# Tuning a minibinder against the thioester hydrolase YbgC

The target is the bacterial acyl-CoA thioester hydrolase YbgC.

Target sequence: MEIRVYYEDTDAGGVVYHSNYLKYFERGRTEYLRDRGFSVGEMARRGFVFPVVHLEIDYRAPALHDDLLRVETTVLEIKKSSLTFAHQVLRISDERLLVTGIVKLACVGPGMKPKRLPEEIIQVIKE

Starting binder sequence: GSDYKEKQFKLFDKVLKAAVLKSLKKNGDSFHLKLDMTPKIDDDGDASFEASAELEYKGKIIKFTVKLQ

Predicted starting complex, target first:
Amino acid sequence: MEIRVYYEDTDAGGVVYHSNYLKYFERGRTEYLRDRGFSVGEMARRGFVFPVVHLEIDYRAPALHDDLLRVETTVLEIKKSSLTFAHQVLRISDERLLVTGIVKLACVGPGMKPKRLPEEIIQVIKE
Amino acid sequence: GSDYKEKQFKLFDKVLKAAVLKSLKKNGDSFHLKLDMTPKIDDDGDASFEASAELEYKGKIIKFTVKLQ
């Protein structure tokens, strides 16, 4: 997935705000599932929501205004009530690895109570 | 339905601002962050979150907690 860095993503010095990488990660996960025929919007309507419960981020170098970024997303682990994704943000012009992330999501229902992942999402990911 | 996502993002932003303010000499410096988020239900029945953070910067480790209220 490719993202252009616009001024709205950056501080006055043209550096992407650190928290914006989490939005890039979320887009990566959303498109990862969409490419496999699975809608996170439909999941929410079915009462399945996915709060982040653990996050590891390595900020190696900043993205700058007008950089073209590639966001790569893979699944590291799938459990009955959780998913763990790995993310990498690269600058396409020099192939530099800028930021990496590991994001663990809990599958929960009403009241933030643990809920089993639907079997169809497990099948999509394992394939 | 997406109220928890906005709350989580605000908490992330608060954690990252705190990490930058406490530790970084330059905004573009490298660092590593680990974050545990605990989802809770507040007194009004709404989702809330508390974060436990560990920042590693230039060989030093700093631990702190952050809440949204």

All structures and binding effects described here are computed predictions, not measurements.

## Mutant 1

Q: How do the binder mutations Lys34Arg and Leu35Ser affect affinity for the target?

A: They have no discernible predicted effect, so the starting sequence remains the working design. In the binder's first strand, Arg34 adds a salt bridge to target Glu56. Ser35 gives up packing against target Leu55 but keeps the backbone hydrogen bond to it, which may explain why a small side chain is tolerated.

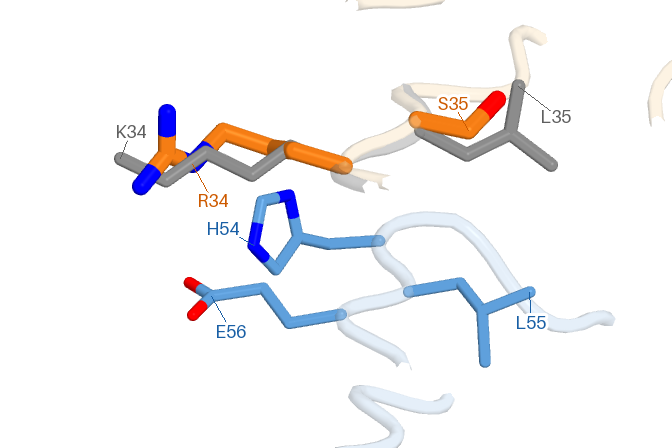
Lys34Arg and Leu35Ser beside target His54, Leu55 and Glu56, with old side chains gray, new ones orange and target residues blue. Here and below, any dashes link polar atoms that lie close in one sampled model; only those that persist from model to model count as bonds in the text.

## Mutant 2

Q: Before we order Lys5Arg with His32Arg, does the pair hurt binding?

A: No, it is predicted to help, and both mutations join the working design. In the binder's helix, Arg5 only grazes target Glu26, where lysine makes a salt bridge. On the first strand, Arg32 trades a hydrogen bond to the backbone of target Ile57 for packing against target Asp58. A positive charge plausibly suits this acidic stretch, but neither mutation is tested alone.

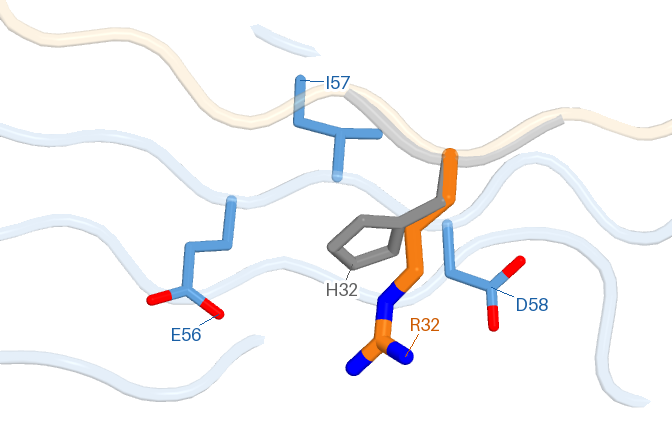
His32Arg beside target Glu56, Ile57 and Asp58.

## Mutant 3

Q: Should Lys25Leu be considered a gain-of-binding mutation?

A: Yes, it gains predicted binding and is carried forward. This binder loop position hardly reaches target His18 with either side chain, and binder Leu16 loses its packing against target Tyr59. The contacts do not explain the gain.

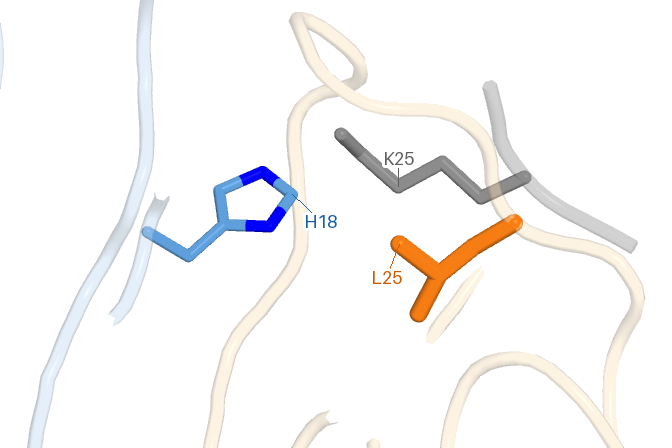
Lys25Leu near target His18.

## Mutant 4

Q: Would you call Phe31Asp a gain or a loss for binding?

A: The prediction is a large loss, so Phe31 stays. On the binder's first strand, its ring lies against target His18 and Tyr59. Aspartate keeps the backbone hydrogen bond to Tyr59 but loses the packing, and binder Asn27 lets go of target Asp11 and Val15. A short, charged side chain is probably a poor partner for these two rings.

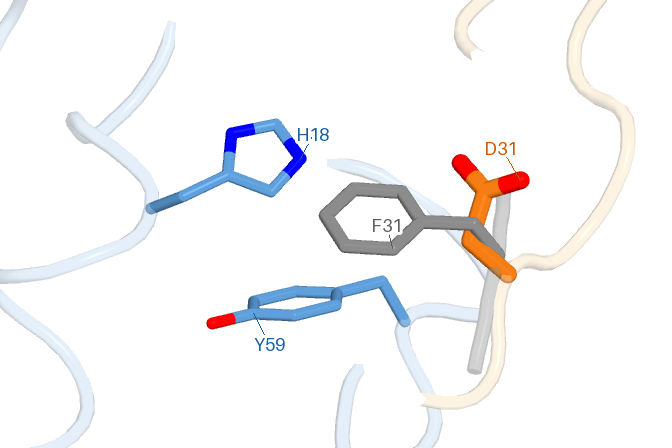
Phe31Asp beside target His18 and Tyr59.

## Mutant 5

Q: If we introduce Phe9Val and Pro39Arg, should the binder improve?

A: No, expect no meaningful change, and neither is kept. In the helix, Val9 loses phenylalanine's contacts with target Ser19 and Lys23, while on the strand Arg39 rests against target Met112 as proline does. New hydrogen bonds from the binder's loop to target His18 may offset the lost packing.

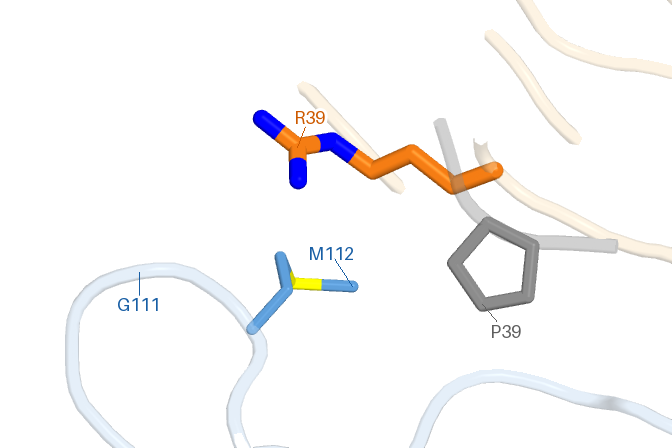
Pro39Arg near target Gly111 and Met112.

## Mutant 6

Q: Does Asn27Phe with Phe31Ile tend to improve or spoil binding?

A: It spoils predicted binding severely and is discarded. In the binder's loop, Asn27 hydrogen-bonds to target Asp11, His18 and the backbone of Val15, whereas phenylalanine offers only packing. Binder Ile31 still meets target Tyr59 but no longer His18. Either loss could be responsible, or both.

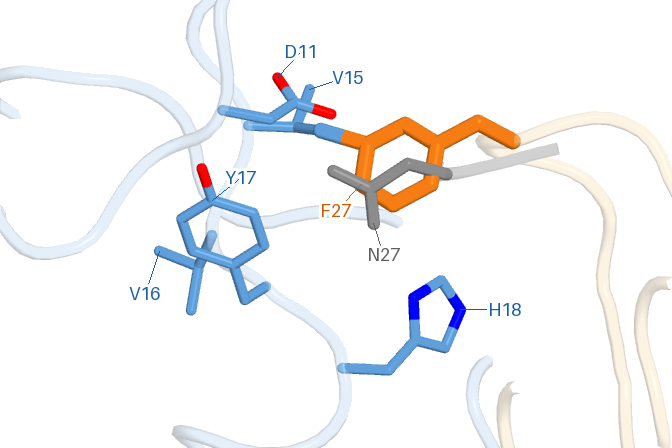
Asn27Phe among target Asp11, Val15, Val16, Tyr17 and His18.

## Mutant 7

Q: What do Leu16Glu and Asp36Asn do to affinity?

A: Computed affinity hardly moves, and the working design stands. In the helix, Glu16 stops packing against target Ser19 but gains a hydrogen bond to target His18. On the strand, Asn36 preserves aspartate's hydrogen bond to target His54, suggesting that this contact needs no negative charge.

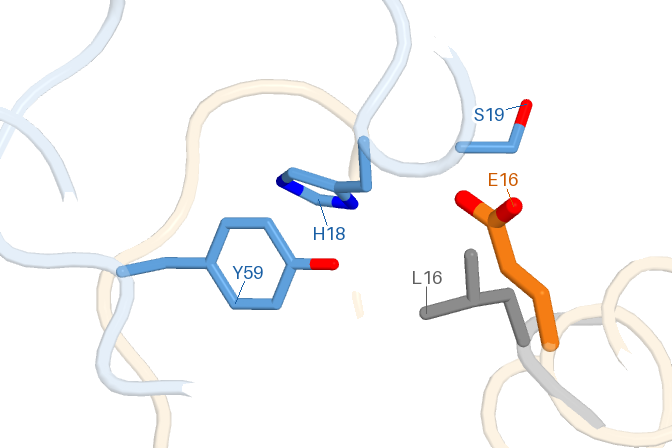
Leu16Glu beside target His18, Ser19 and Tyr59.

## Mutant 8

Q: Before Asp29Glu and Leu33Ile go on the order sheet, do they harm binding?

A: No, they are modelled as essentially neutral and are left out. Binder loop position 29 stays at the fringe of target Tyr59. On the strand, Ile33 retains the backbone hydrogen bond with target Ile57, as one might expect of a conservative swap to a residue that favors strands.

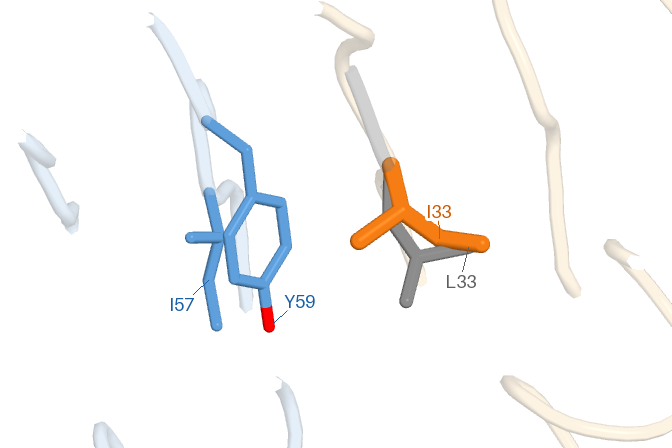
Leu33Ile near target Ile57 and Tyr59.

## Mutant 9

Q: Does Leu35Phe with Asp36Thr count as a gain-of-binding mutant?

A: No, it loses predicted binding and is dropped. The two binder strand positions keep their hydrogen bonds to target His54 and Leu55, and Phe35 still packs against Leu55. The contacts offer no clear cause for the decline.

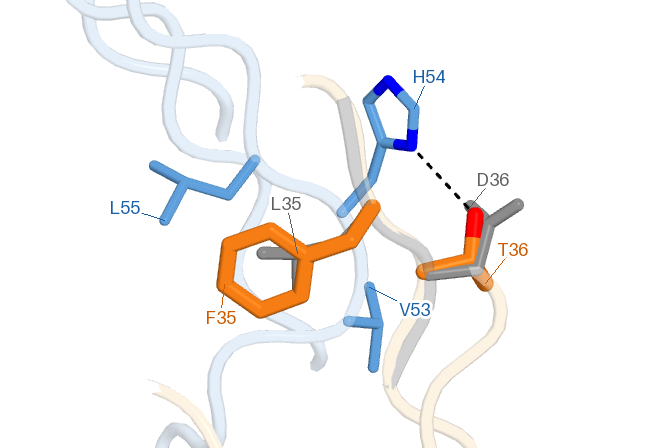
Leu35Phe and Asp36Thr along target Val53, His54 and Leu55.

## Mutant 10

Q: In your view, is Tyr4Trp with Phe31Met a gain or a loss?

A: Seemingly neither: the prediction is a wash, and the working design is unchanged. In the helix, Trp4 covers the same target patch as tyrosine but lacks its hydrogen bond to the backbone of target Phe50. Binder Met31 packs against both target His18 and Tyr59, unlike aspartate or isoleucine. Reaching both rings may therefore matter more than being aromatic.

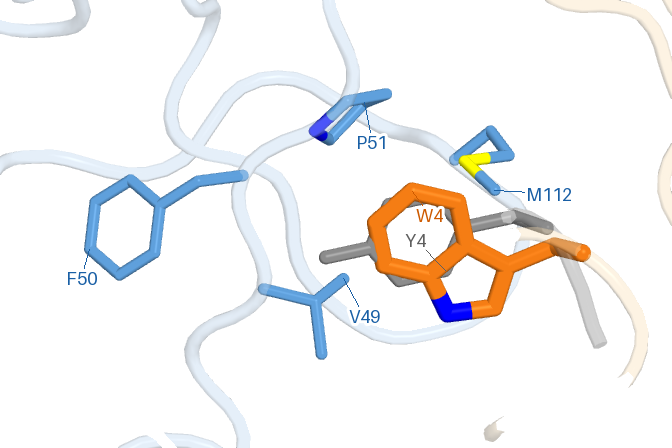
Tyr4Trp beside target Val49, Phe50, Pro51 and Met112.

## Mutant 11

Q: Should we expect improvement from Leu33Ile and Lys34Glu?

A: No, expect much the same binding, so neither is adopted. Binder Ile33 again keeps its backbone pairing. Glu34 puts a negative charge near target Glu56, while binder Arg32 switches its salt bridge from target Asp58 to Glu56, possibly easing the repulsion.

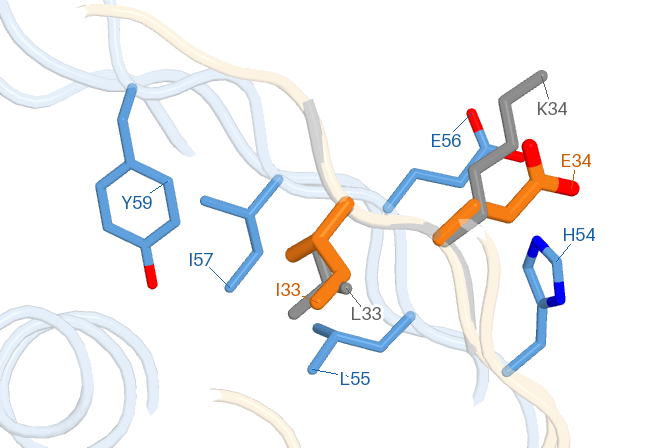
Leu33Ile and Lys34Glu along target His54, Leu55, Glu56, Ile57 and Tyr59.

## Mutant 12

Q: Can you tell whether Lys34Val with Met37Ile improves or spoils binding?

A: It improves predicted binding, and both mutations enter the working design. Val34 maintains contact with target Glu56, while Ile37 adds packing against target Val52 and Val53. The binder's loop also gains hydrogen bonds to target His18. Both new residues are beta-branched and may steady the strand, with isoleucine also suiting its nonpolar neighbors, but the credit cannot be divided.

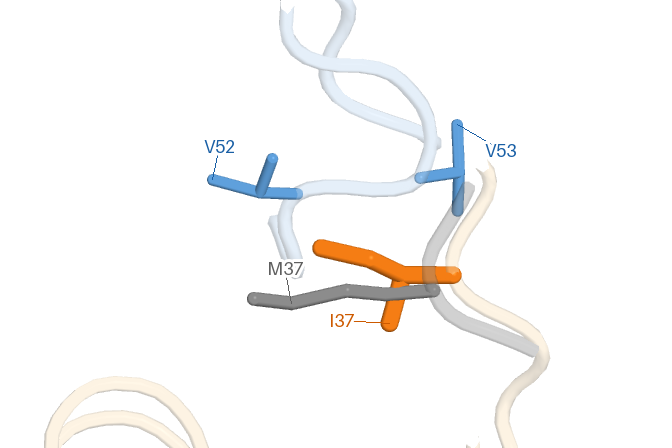
Met37Ile beside target Val52 and Val53.

## Mutant 13

Q: How does affinity respond to Leu16His and Leu35Ala?

A: No discernible shift is predicted, and both are set aside. From the helix, His16 gains packing and a hydrogen bond with target Tyr59. Ala35 loses side-chain contact with target Leu55, which binder Ile37 now touches. As with serine, the backbone hydrogen bonds at position 35 survive.

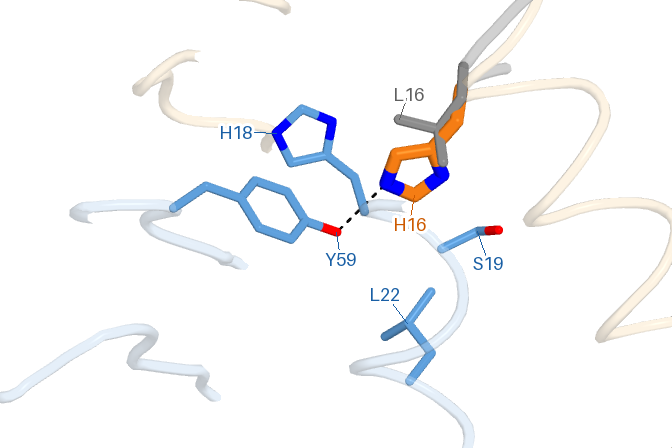
Leu16His among target His18, Ser19, Leu22 and Tyr59.

## Mutant 14

Q: Before we order Tyr4Ala, does it hurt binding?

A: No, it is essentially neutral in the prediction, and Tyr4 stays. Alanine gives up packing against target Val49, Phe50 and Pro51, loses the hydrogen bond to Phe50 and only brushes Met112. Binder Arg5 gains packing against target Glu26, but the contacts do not really explain why so much can go. A residue with many contacts is not necessarily essential.

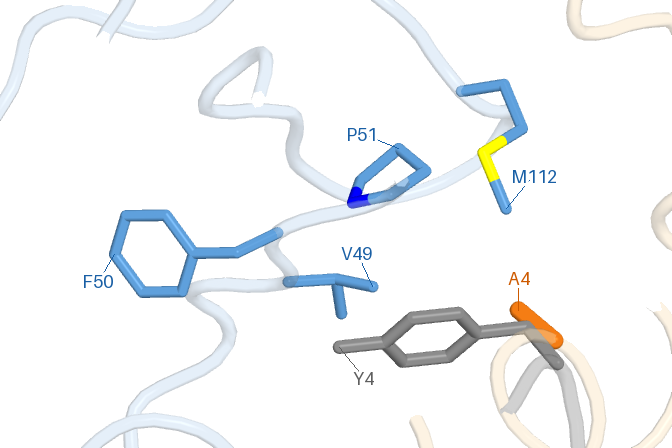
Tyr4Ala near target Val49, Phe50, Pro51 and Met112.

## Mutant 15

Q: Is Leu16His with Gly28Ser a gain-of-binding combination?

A: No, its computed effect is neutral, and it is not retained. Binder His16 again hydrogen-bonds to target Tyr59. In the loop, Ser28 loses glycine's backbone hydrogen bond to target His18, but the backbone of binder Asn27 picks one up, perhaps compensating.

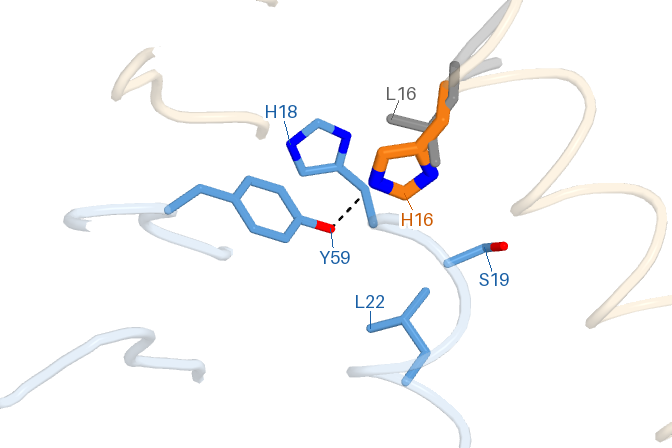
Leu16His beside target His18, Ser19, Leu22 and Tyr59.

## Mutant 16

Q: Would you judge Phe9His with Asp13Gln a gain or a loss?

A: It is predicted to be neither, so the working design holds. In the binder's helix, His9 keeps contact with target Lys23 and adds Ser19, while position 13 scarcely meets Ser19 either way. Together with the valine result, this suggests that position 9 is permissive.

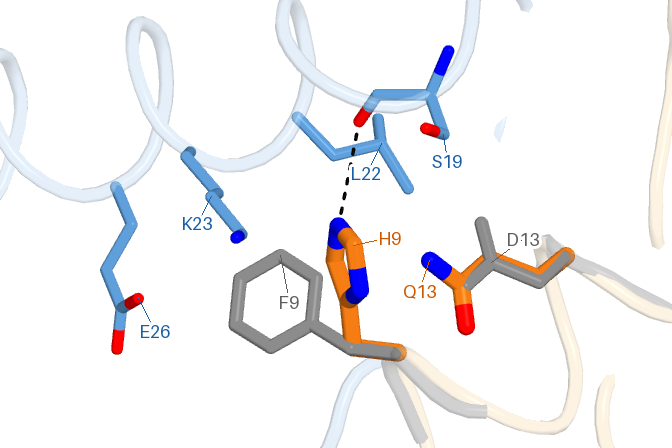
Phe9His and Asp13Gln near target Ser19, Leu22, Lys23 and Glu26.

## Mutant 17

Q: If we make Ile37Asn, should the binder get better?

A: No, expect a decline, so Ile37 remains. Asparagine keeps the backbone pairing and packing with target Val53, but replaces packing against target Val52 with a hydrogen bond to its backbone. That bond probably fails to repay the cost of taking a polar amide out of water and placing it beside valines.

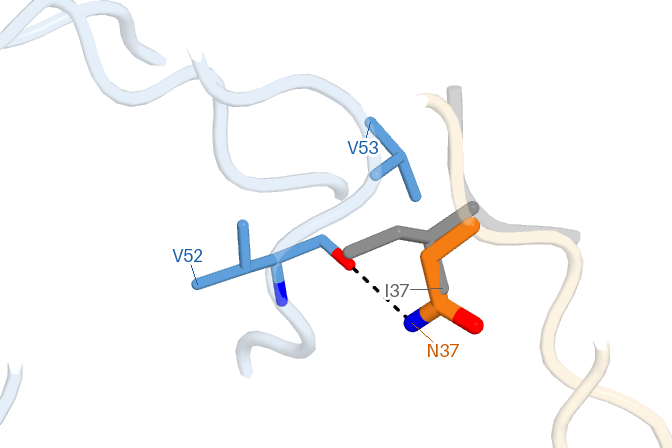
Ile37Asn beside target Val52 and Val53.

## Mutant 18

Q: Does Lys40Ser tend to improve binding or spoil it?

A: As modelled, it seems to do neither, and it is not kept. Lysine at this binder strand position has no lasting target contact, and serine only skims target Met112, so there is probably little to gain or lose.

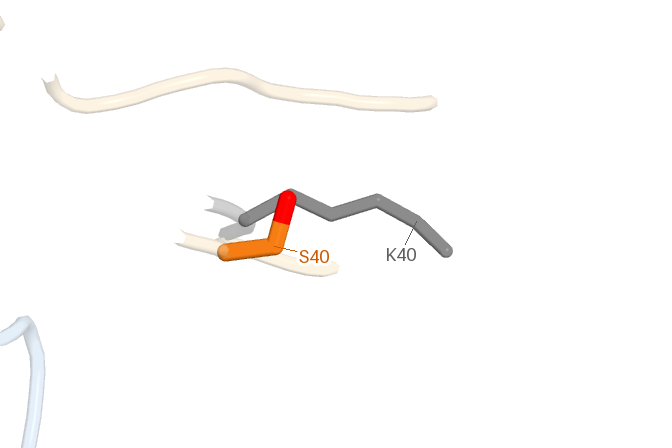
Lys40Ser, with no target residue close enough to be drawn.

## Mutant 19

Q: What is the effect of Leu25Lys and Asp29Asn on affinity?

A: Predicted affinity decreases, and both loop mutations are rejected. Lys25 makes no stable target contact, and position 29 loses its backbone hydrogen bond to target His18. Binder Asn27 also loses its bonds to target Asp11 and Val15. The result agrees with the earlier gain from Leu25, which might support the loop indirectly, though Asp29Asn could contribute too.

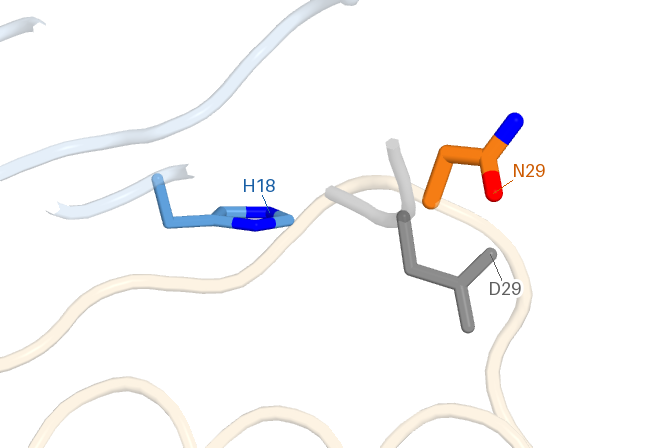
Asp29Asn near target His18.

## The final design and what YbgC wants

The best design overall is mutant 12, which carries Lys5Arg, Lys25Leu, His32Arg, Lys34Val and Met37Ile. Its predicted binding is far better than that of the starting design, and its interface is modelled with confidence.

Final binder sequence: GSDYREKQFKLFDKVLKAAVLKSLLKNGDSFRLVLDITPKIDDDGDASFEASAELEYKGKIIKFTVKLQ

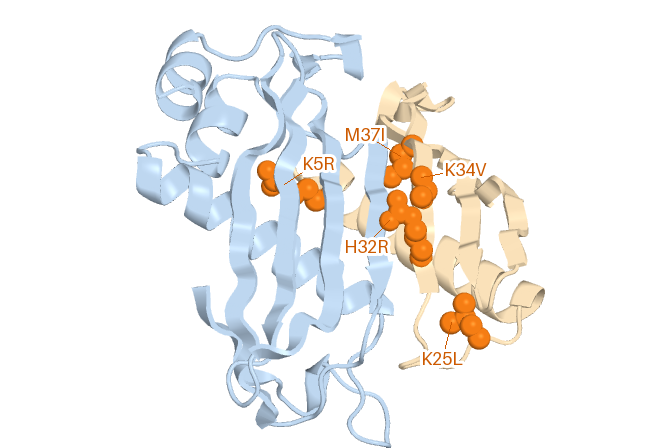
The final complex, with the target pale blue, the binder pale orange and side chains that differ from the start as orange spheres.

The predictions favor a binder strand, positions 31 to 37, that pairs its backbone with target Val53 through Tyr59 and has a hydrophobic side chain at each end. Position 31 does best with one that reaches both target His18 and Tyr59, as phenylalanine and methionine do. At position 37, isoleucine suits target Val52 and Val53. Between them, Arg32 faces acidic target residues and Val34 fits the strand, although each arrives with a partner mutation.

In the binder's loop, the predictions favor leucine over lysine at 25, and probably a hydrogen-bonding Asn27 beside target Asp11, Val15 and His18. In the helix, Gln8 contacts target Pro51 and Val52, and Phe12 contacts target Leu22 and Leu55, but neither is tested. Binder positions 4, 9, 13 and 16 tolerate the replacements tried.

The predictions argue against aspartate at 31 and asparagine at 37, and against the pairs Asn27Phe with Phe31Ile, Leu35Phe with Asp36Thr, and Leu25Lys with Asp29Asn.